Minibinder design against a Methylocystis invasion associated locus B family protein

The target was an invasion associated locus B family protein from Methylocystis, possibly a single domain of it. Its site consisted of an exposed strand edge, the neighbouring sheet surface and a helix near the C-terminus.

Target sequence: MPRRHCPADVQVIVTFTKIPASPNAVIQIIAPLDTFLLEGARMKVDQDEIGKLPFFKCAPIGCAAEGPISDDVISKLLTGRNIIITIYIRPGEGLRHVLSLDGFADGYKALK

Starting minibinder, 64 residues: EELEELRELFELQLEVLEILRSSLSSSSSSEYRLKVGGYDIEVSVFFQKKNDKINIIVILKIKP

Predicted starting complex, target first:
Amino acid sequence: MPRRHCPADVQVIVTFTKIPASPNAVIQIIAPLDTFLLEGARMKVDQDEIGKLPFFKCAPIGCAAEGPISDDVISKLLTGRNIIITIYIRPGEGLRHVLSLDGFADGYKALK
Amino acid sequence: EELEELRELFELQLEVLEILRSSLSSSSSSEYRLKVGGYDIEVSVFFQKKNDKINIIVILKIKP
């Protein structure tokens, strides 16, 4: 039986990086290699649109979009229920990925 | 001198994630300490499995 060789189980990786000399963080989104890149990756926390990140580079793990997040966005993440990442398969045709923020506030603060 | 360039941080993040992907077979929260690109990095990983799809949240702390 032919199957795709791509590991299709992993859809999106969202990475939050805390920088030692800064109160701000960087968010990175890794999307599958077959993602339509020109729309970028769109982000919401619950009902709040928080931005769009341009894809910057592809590696074997996926294509990456990245950008800084403000204190306002961090506050939303610390109190929000879900982060919603929209990745596009064609122009205007986005797929929503809902990631629970359950445990995020504890994990993020504990790293302080 | 610091991680002042977004590109340098980006390459570090990708290298960390590639290490984690090649090492992971678990769907539970995990903590790691890694040395990547000359930095000491603490990592917390949260796997979120829904309907045969896996989404991952990663928290990285770059030590001074």

In the starting model, the binder's third strand, from Ile54 to Ile62, paired through backbone hydrogen bonds with the target from Asp9 to Lys18. The binder's first helix lay across the target's sheet, while binder Ile57 and Ile59 faced a hydrophobic patch that included target Phe16, Leu99 and Phe104. All structures and outcomes here were computed, and none was tested by experiment. Each mutant was compared with the parent sequence, meaning the best design up to that point.

F46L+L60E left predicted affinity about level. Binder Leu46 rested against target Gly103 and Phe104, where the phenylalanine had only grazed Gly103 and Gly107. Binder Glu60 kept the leucine's backbone pairing and its packing on target Thr15 and Thr17, and added a hydrogen bond to Thr17. However, hydrogen bonds from binder Gln13 to target Gln28 and from binder Lys61 to target Leu111 disappeared, perhaps offsetting this. Neither replacement was kept.

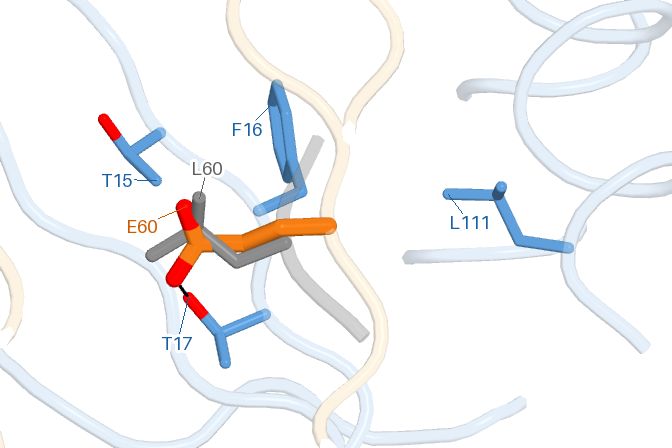
L60E is shown with target Thr15, Phe16, Thr17 and Leu111, with the old side chain gray, the new one orange and target residues blue. Dashes in these pictures mark polar contacts in a single prediction; the discussion ignores those that don't recur across predictions.

I56L made no appreciable difference to predicted binding. The leucine preserved the backbone bonds to target Val12 and Val14 and the packing on Ile13, but lost touch with Val10, while binder Asn55 gained packing on target Val12. This looked like an even trade, and the parent sequence stayed as it was.

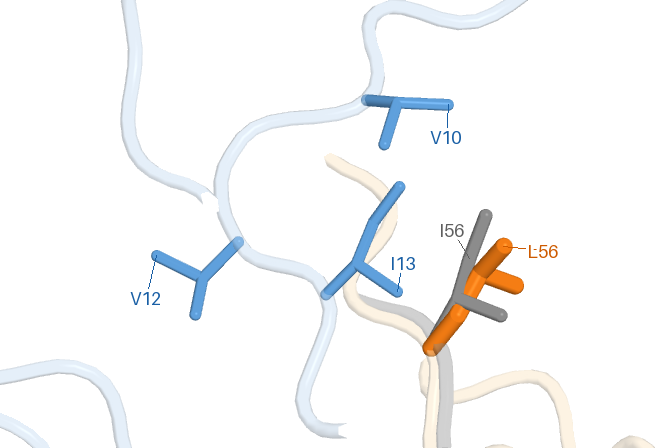
I56L is shown beside target Val10, Val12 and Ile13.

L20I+K61E gave a predicted gain and became the parent sequence. Binder position 20 had no persistent target contact with either residue. Binder Lys61 had touched target Leu111 and bonded to its backbone, whereas Glu61 lay against target Lys18, Leu111 and Lys112. A negative charge plausibly suited those lysines better than another positive one, although neither replacement was tested alone.

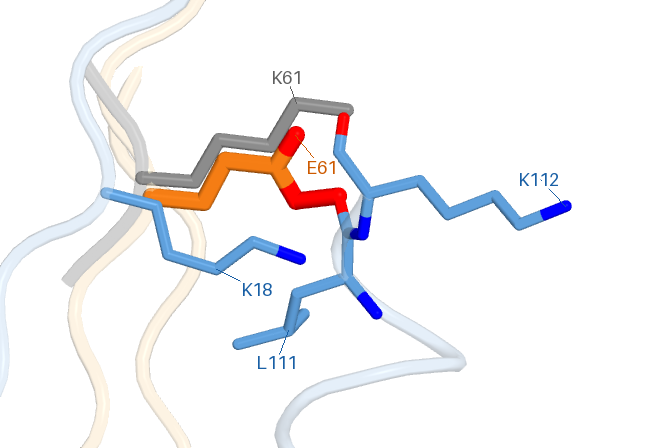
K61E is shown with target Lys18, Leu111 and Lys112.

With F46V+I57A, predicted affinity fell sharply, and the mutant was dropped. In the parent sequence, Phe46 had touched target Gly103, and Ile57 had covered target Phe16 and Leu99. The mutant could not be placed reliably on the target, so its contacts were unknown. Shrinking both side chains may have left the hydrophobic patch underfilled or weakened the binder's own sheet.

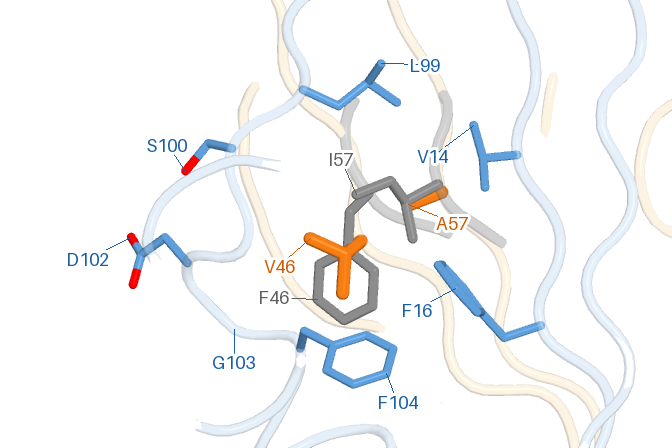
F46V+I57A is shown with target residues including Phe16, Leu99, Gly103 and Phe104.

The L60M mutant was predicted to bind about as well as the parent sequence and was not retained. Methionine reproduced the leucine's packing on target Thr15 and Thr17 and its backbone bonds to Phe16 and Lys18. A more flexible nonpolar chain apparently offered the threonines nothing new.

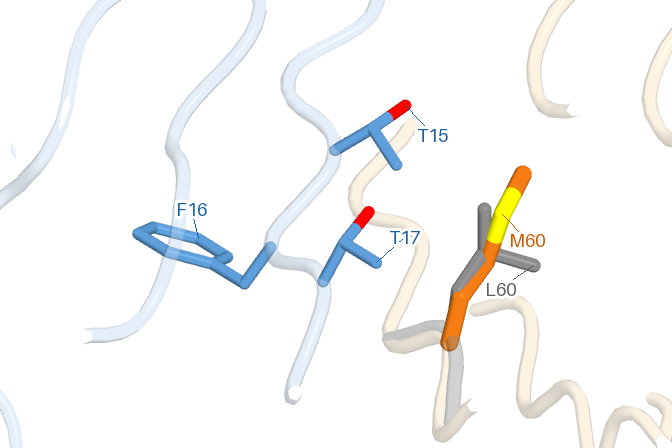
L60M is shown beside target Thr15, Phe16 and Thr17.

Predicted affinity held steady with I56V, which was also set aside. Like leucine before it, valine gave up target Val10 while retaining the contact with Ile13 and the strand pairing. Together these mutants suggested that reaching target Val10 from this position mattered little.

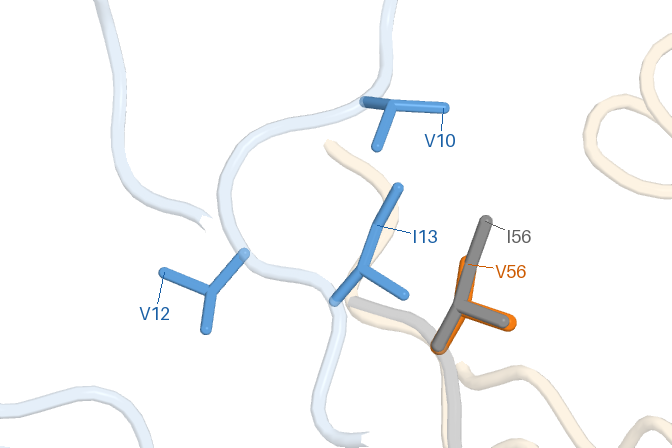
I56V is shown with target Val10, Val12 and Ile13.

R21L raised predicted affinity and was carried forward. Arg21, in the binder's first helix, had made no lasting contact with the target, but Leu21 packed against Ile61 in a target loop. The likely benefit was that a nonpolar side chain could bury this hydrophobic surface, whereas the charged arginine favored water.

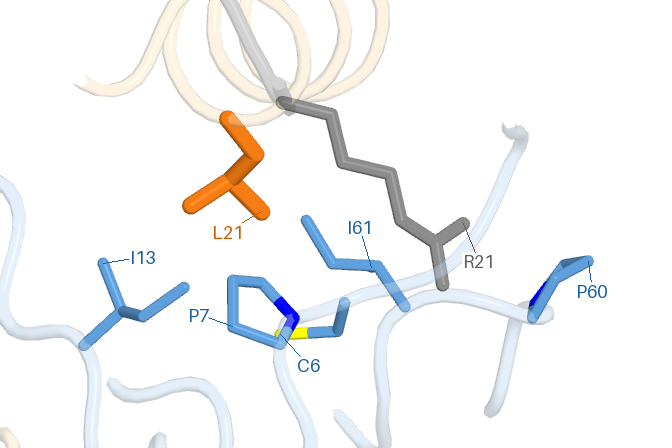
R21L is shown among target Cys6, Pro7, Ile13, Pro60 and Ile61.

D52G+I54L was neutral for predicted binding, so the parent sequence stood. Binder loop position 52 only brushed target Asp9, whether as aspartate or glycine. Binder Leu54 maintained the backbone bonds to target Asp9 and Gln11 and the packing on Val10, losing only the isoleucine's packing on Asp9.

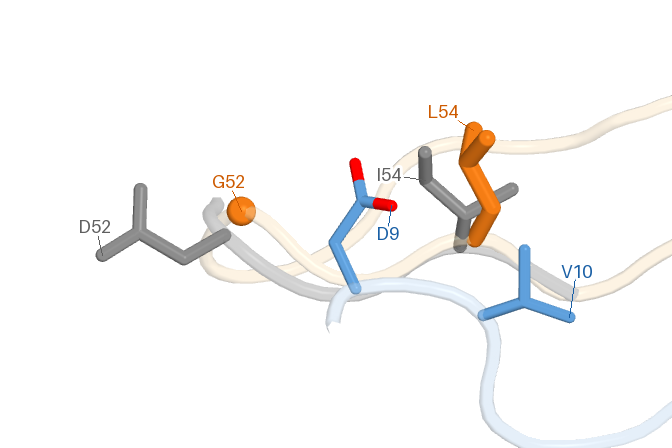
D52G+I54L is shown next to target Asp9 and Val10.

E5I+S30K+S44N+D52G produced a predicted gain, and all four replacements entered the parent sequence. Binder Glu5 and Ser44 had not engaged the target consistently. Now Ile5, in the binder's helix, packed on target Ile19 and Pro20, and Asn44, in its second strand, hydrogen bonded to the backbone of target Gly107. Binder Leu21 also reached target Cys6. Binder Lys30 found no stable partner, and Gly52 still only skimmed target Asp9. The new hydrophobic packing and hydrogen bond were plausible contributors, but their shares could not be separated.

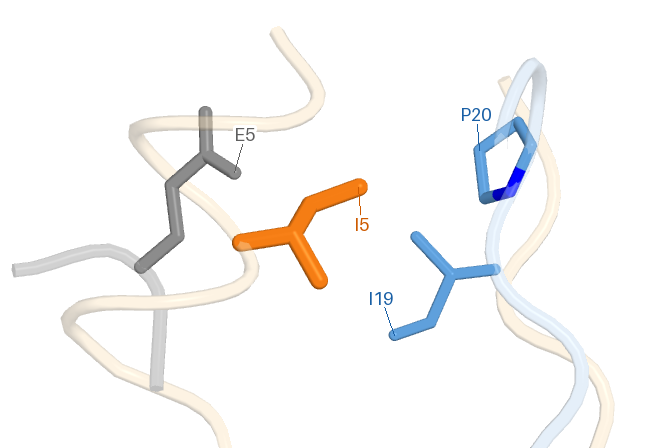
E5I is shown with target Ile19 and Pro20, with the old binder laid onto the new pose.

L60N brought neither a predicted gain nor a loss and was not adopted. Asparagine formed a hydrogen bond to target Thr17 but lacked the leucine's packing on Thr15. The binder's helix gained contacts with target Thr17, Ile19 and Ala59, while its Gln13 lost hydrogen bonds to target Thr17 and Gln28 and its Leu21 left target Cys6. These changes seemed to cancel out.

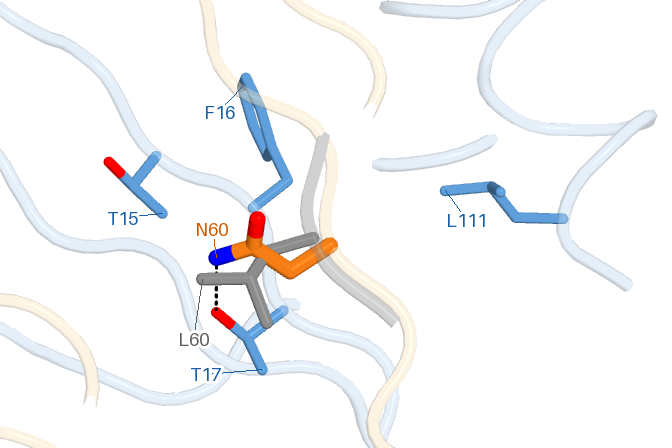
L60N is shown with target Thr15, Phe16, Thr17 and Leu111.

Predicted affinity rose with L60E alone, and this mutant became the parent sequence. Glutamate retained the leucine's packing on target Thr15 and Thr17 while hydrogen bonding to Thr17. Its length and polar tip may thus have combined what methionine and asparagine had each offered in part. In the binder's helix, Leu17 gained contact with target Ile13, Glu18 bonded to the backbone of target Arg4, and Leu21 exchanged target Cys6 for Arg4. The same replacement had been neutral earlier alongside F46L, so either that partner masked its benefit or the benefit depended on the intervening changes.

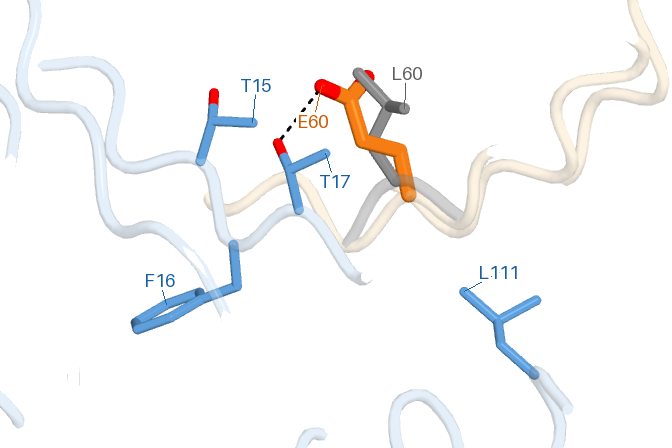
L60E is shown beside target Thr15, Phe16, Thr17 and Leu111.

I5V+L24F+F46N+V58K caused a large predicted loss and was discarded. No dependable bound arrangement emerged. Previously, binder Ile5 had contacted target Ile19 and Pro20, and binder Leu24, Phe46 and Val58 had touched target Pro7, Gly103 and Thr15, respectively. A long, charged lysine in the middle of the pairing strand was a reasonable suspect, but any of the four replacements could have contributed.

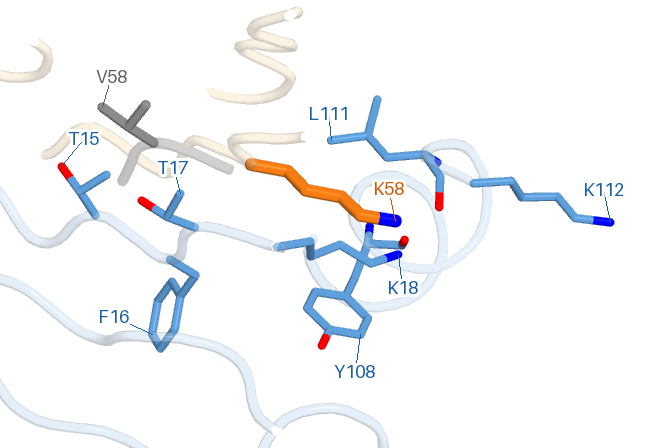
V58K is shown near target Thr15, Phe16, Thr17 and Lys18, with the mutant laid onto the earlier design's pose.

E60S lowered predicted affinity, so the binder kept Glu60. Serine preserved the backbone pairing and still touched target Thr17, but it lost both the hydrogen bond to that residue and the packing on Thr15, consistent with being too short. Binder Glu18 also left target Arg3. New helix contacts, including a salt bridge from binder Glu11 to target Lys57, evidently did not compensate.

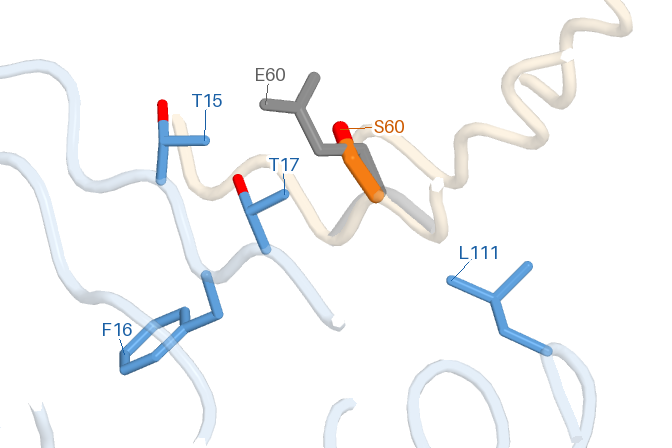
E60S is shown with target Thr15, Phe16, Thr17 and Leu111.

For I57V the result was a predicted loss, and the isoleucine stayed. Valine touched the same target residues, Phe16 and Leu99, although with one carbon fewer it probably filled the space less well. Farther away, binder Glu11 and Leu14 lost their contacts with target Arg3, and binder Leu21 lost its backbone hydrogen bond to target Arg4. The local contacts alone did not explain the result.

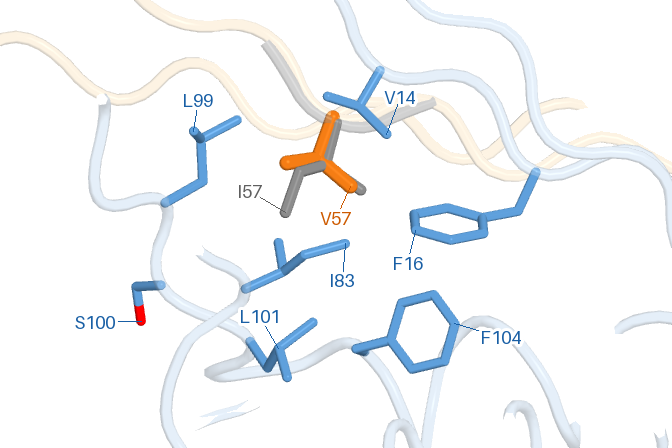
I57V is shown among target residues including Val14, Phe16, Ile83, Leu99 and Phe104.

Predicted affinity fell with E2L, which was not kept. Near the start of the binder's helix, Glu2 had lain against target Ser22, whereas Leu2 contacted target Ile19 instead. Binder Glu11 gained a salt bridge to target Lys57. These contacts gave no clear reason for the decline, though glutamate generally suits the exposed first turn of a helix.

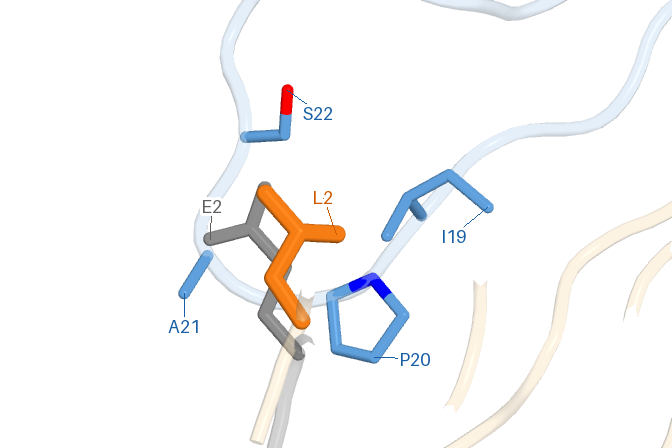
E2L is shown beside target Ile19, Pro20, Ala21 and Ser22.

I59R led to a steep fall in predicted affinity and was rejected. Binder Ile59 had nestled among target Phe104, Gly107, Tyr108 and Leu111. Arginine still touched Phe104 and Leu111 and bonded to the Phe104 backbone, but no longer packed on Gly107 or Tyr108. Binder Asn44 and Glu61 lost their hydrogen bonds to the backbone of target Gly107 and Lys112, and binder Glu18 left target Arg3. A bulky charged group probably fitted poorly in this hydrophobic patch and unsettled its neighbours.

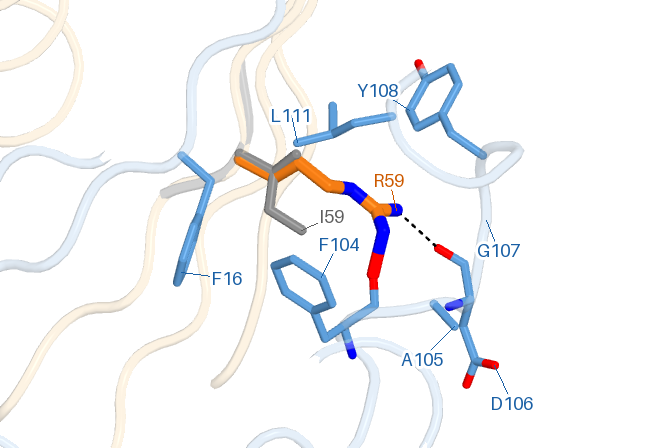
I59R is shown with target residues including Phe16, Phe104, Gly107, Tyr108 and Leu111.

The L9M+N55L mutant showed a large predicted loss, leaving the parent sequence unchanged. Binder Met9 kept the leucine's contact with target Val26 and extended to Thr17 and Ile19. Meanwhile, binder Ile5 lost target Ile19 and Pro20, and binder Glu11 lost its salt bridge to target Arg3. Binder Leu55 still touched target Leu99 but could not make the asparagine's hydrogen bond to the Val12 backbone. Crowding of binder Ile5 by the methionine, the missing bond, or both could have been responsible.

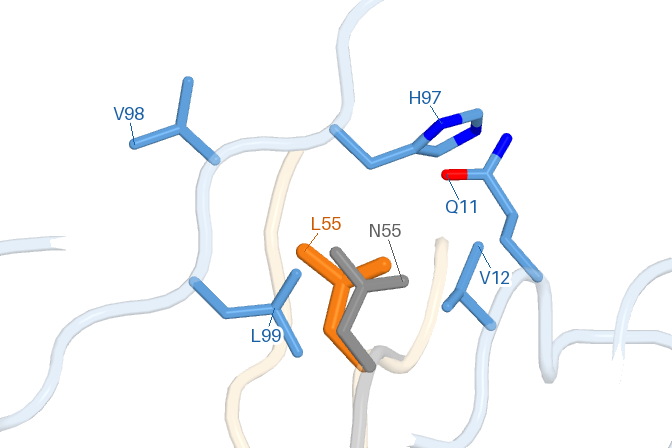
N55L is shown with target Gln11, Val12, His97, Val98 and Leu99.

The best design overall carried E5I+L20I+R21L+S30K+S44N+D52G+L60E+K61E. It showed a large predicted gain over the starting minibinder, and its interface was modelled with confidence.

Final sequence: EELEILRELFELQLEVLEIILSSLSSSSSKEYRLKVGGYDIEVNVFFQKKNGKINIIVIEEIKP

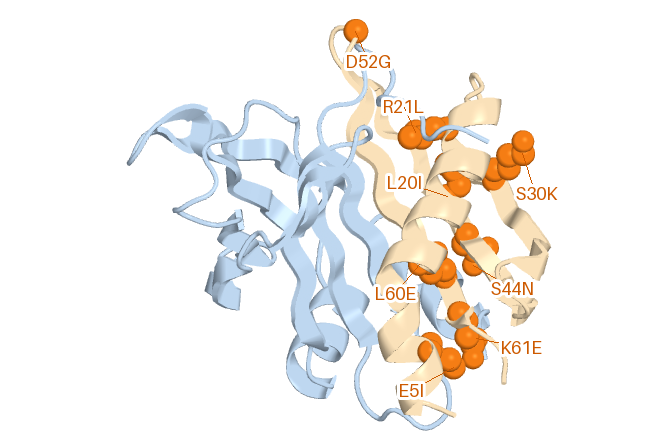
The whole final complex is shown with the target pale blue, the binder pale orange and the side chains that differ from the start as orange spheres.

Taken together, the predictions favored a binder strand, positions 54 to 62, paired along the target's edge, with isoleucine at 57 against target Phe16 and Leu99 and isoleucine at 59 against the target's helix. Binder positions 54 and 56 tolerated the similar aliphatic residues tried. Glutamate was preferred at binder position 60, where it reached target Thr15 and Thr17. Glutamate at binder position 61, beside the target's lysines, and asparagine at 44, bonded to its backbone, each belonged to a favorable combination. On the binder's helix, the models favored leucine at 21 against target Ile61 and, as part of a combination, isoleucine at 5 against target Ile19 and Pro20. Binder Phe10, Gln13 and Leu17 also lined the interface but were never varied.

The predictions argued against arginine at binder position 59, a smaller side chain at 57, serine in place of glutamate at 60 and leucine at 2. Valine or asparagine at 46, lysine at 58, methionine at 9 and loss of the hydrogen-bonding asparagine at 55 also warranted caution, although each appeared only alongside other replacements in mutants with large predicted losses.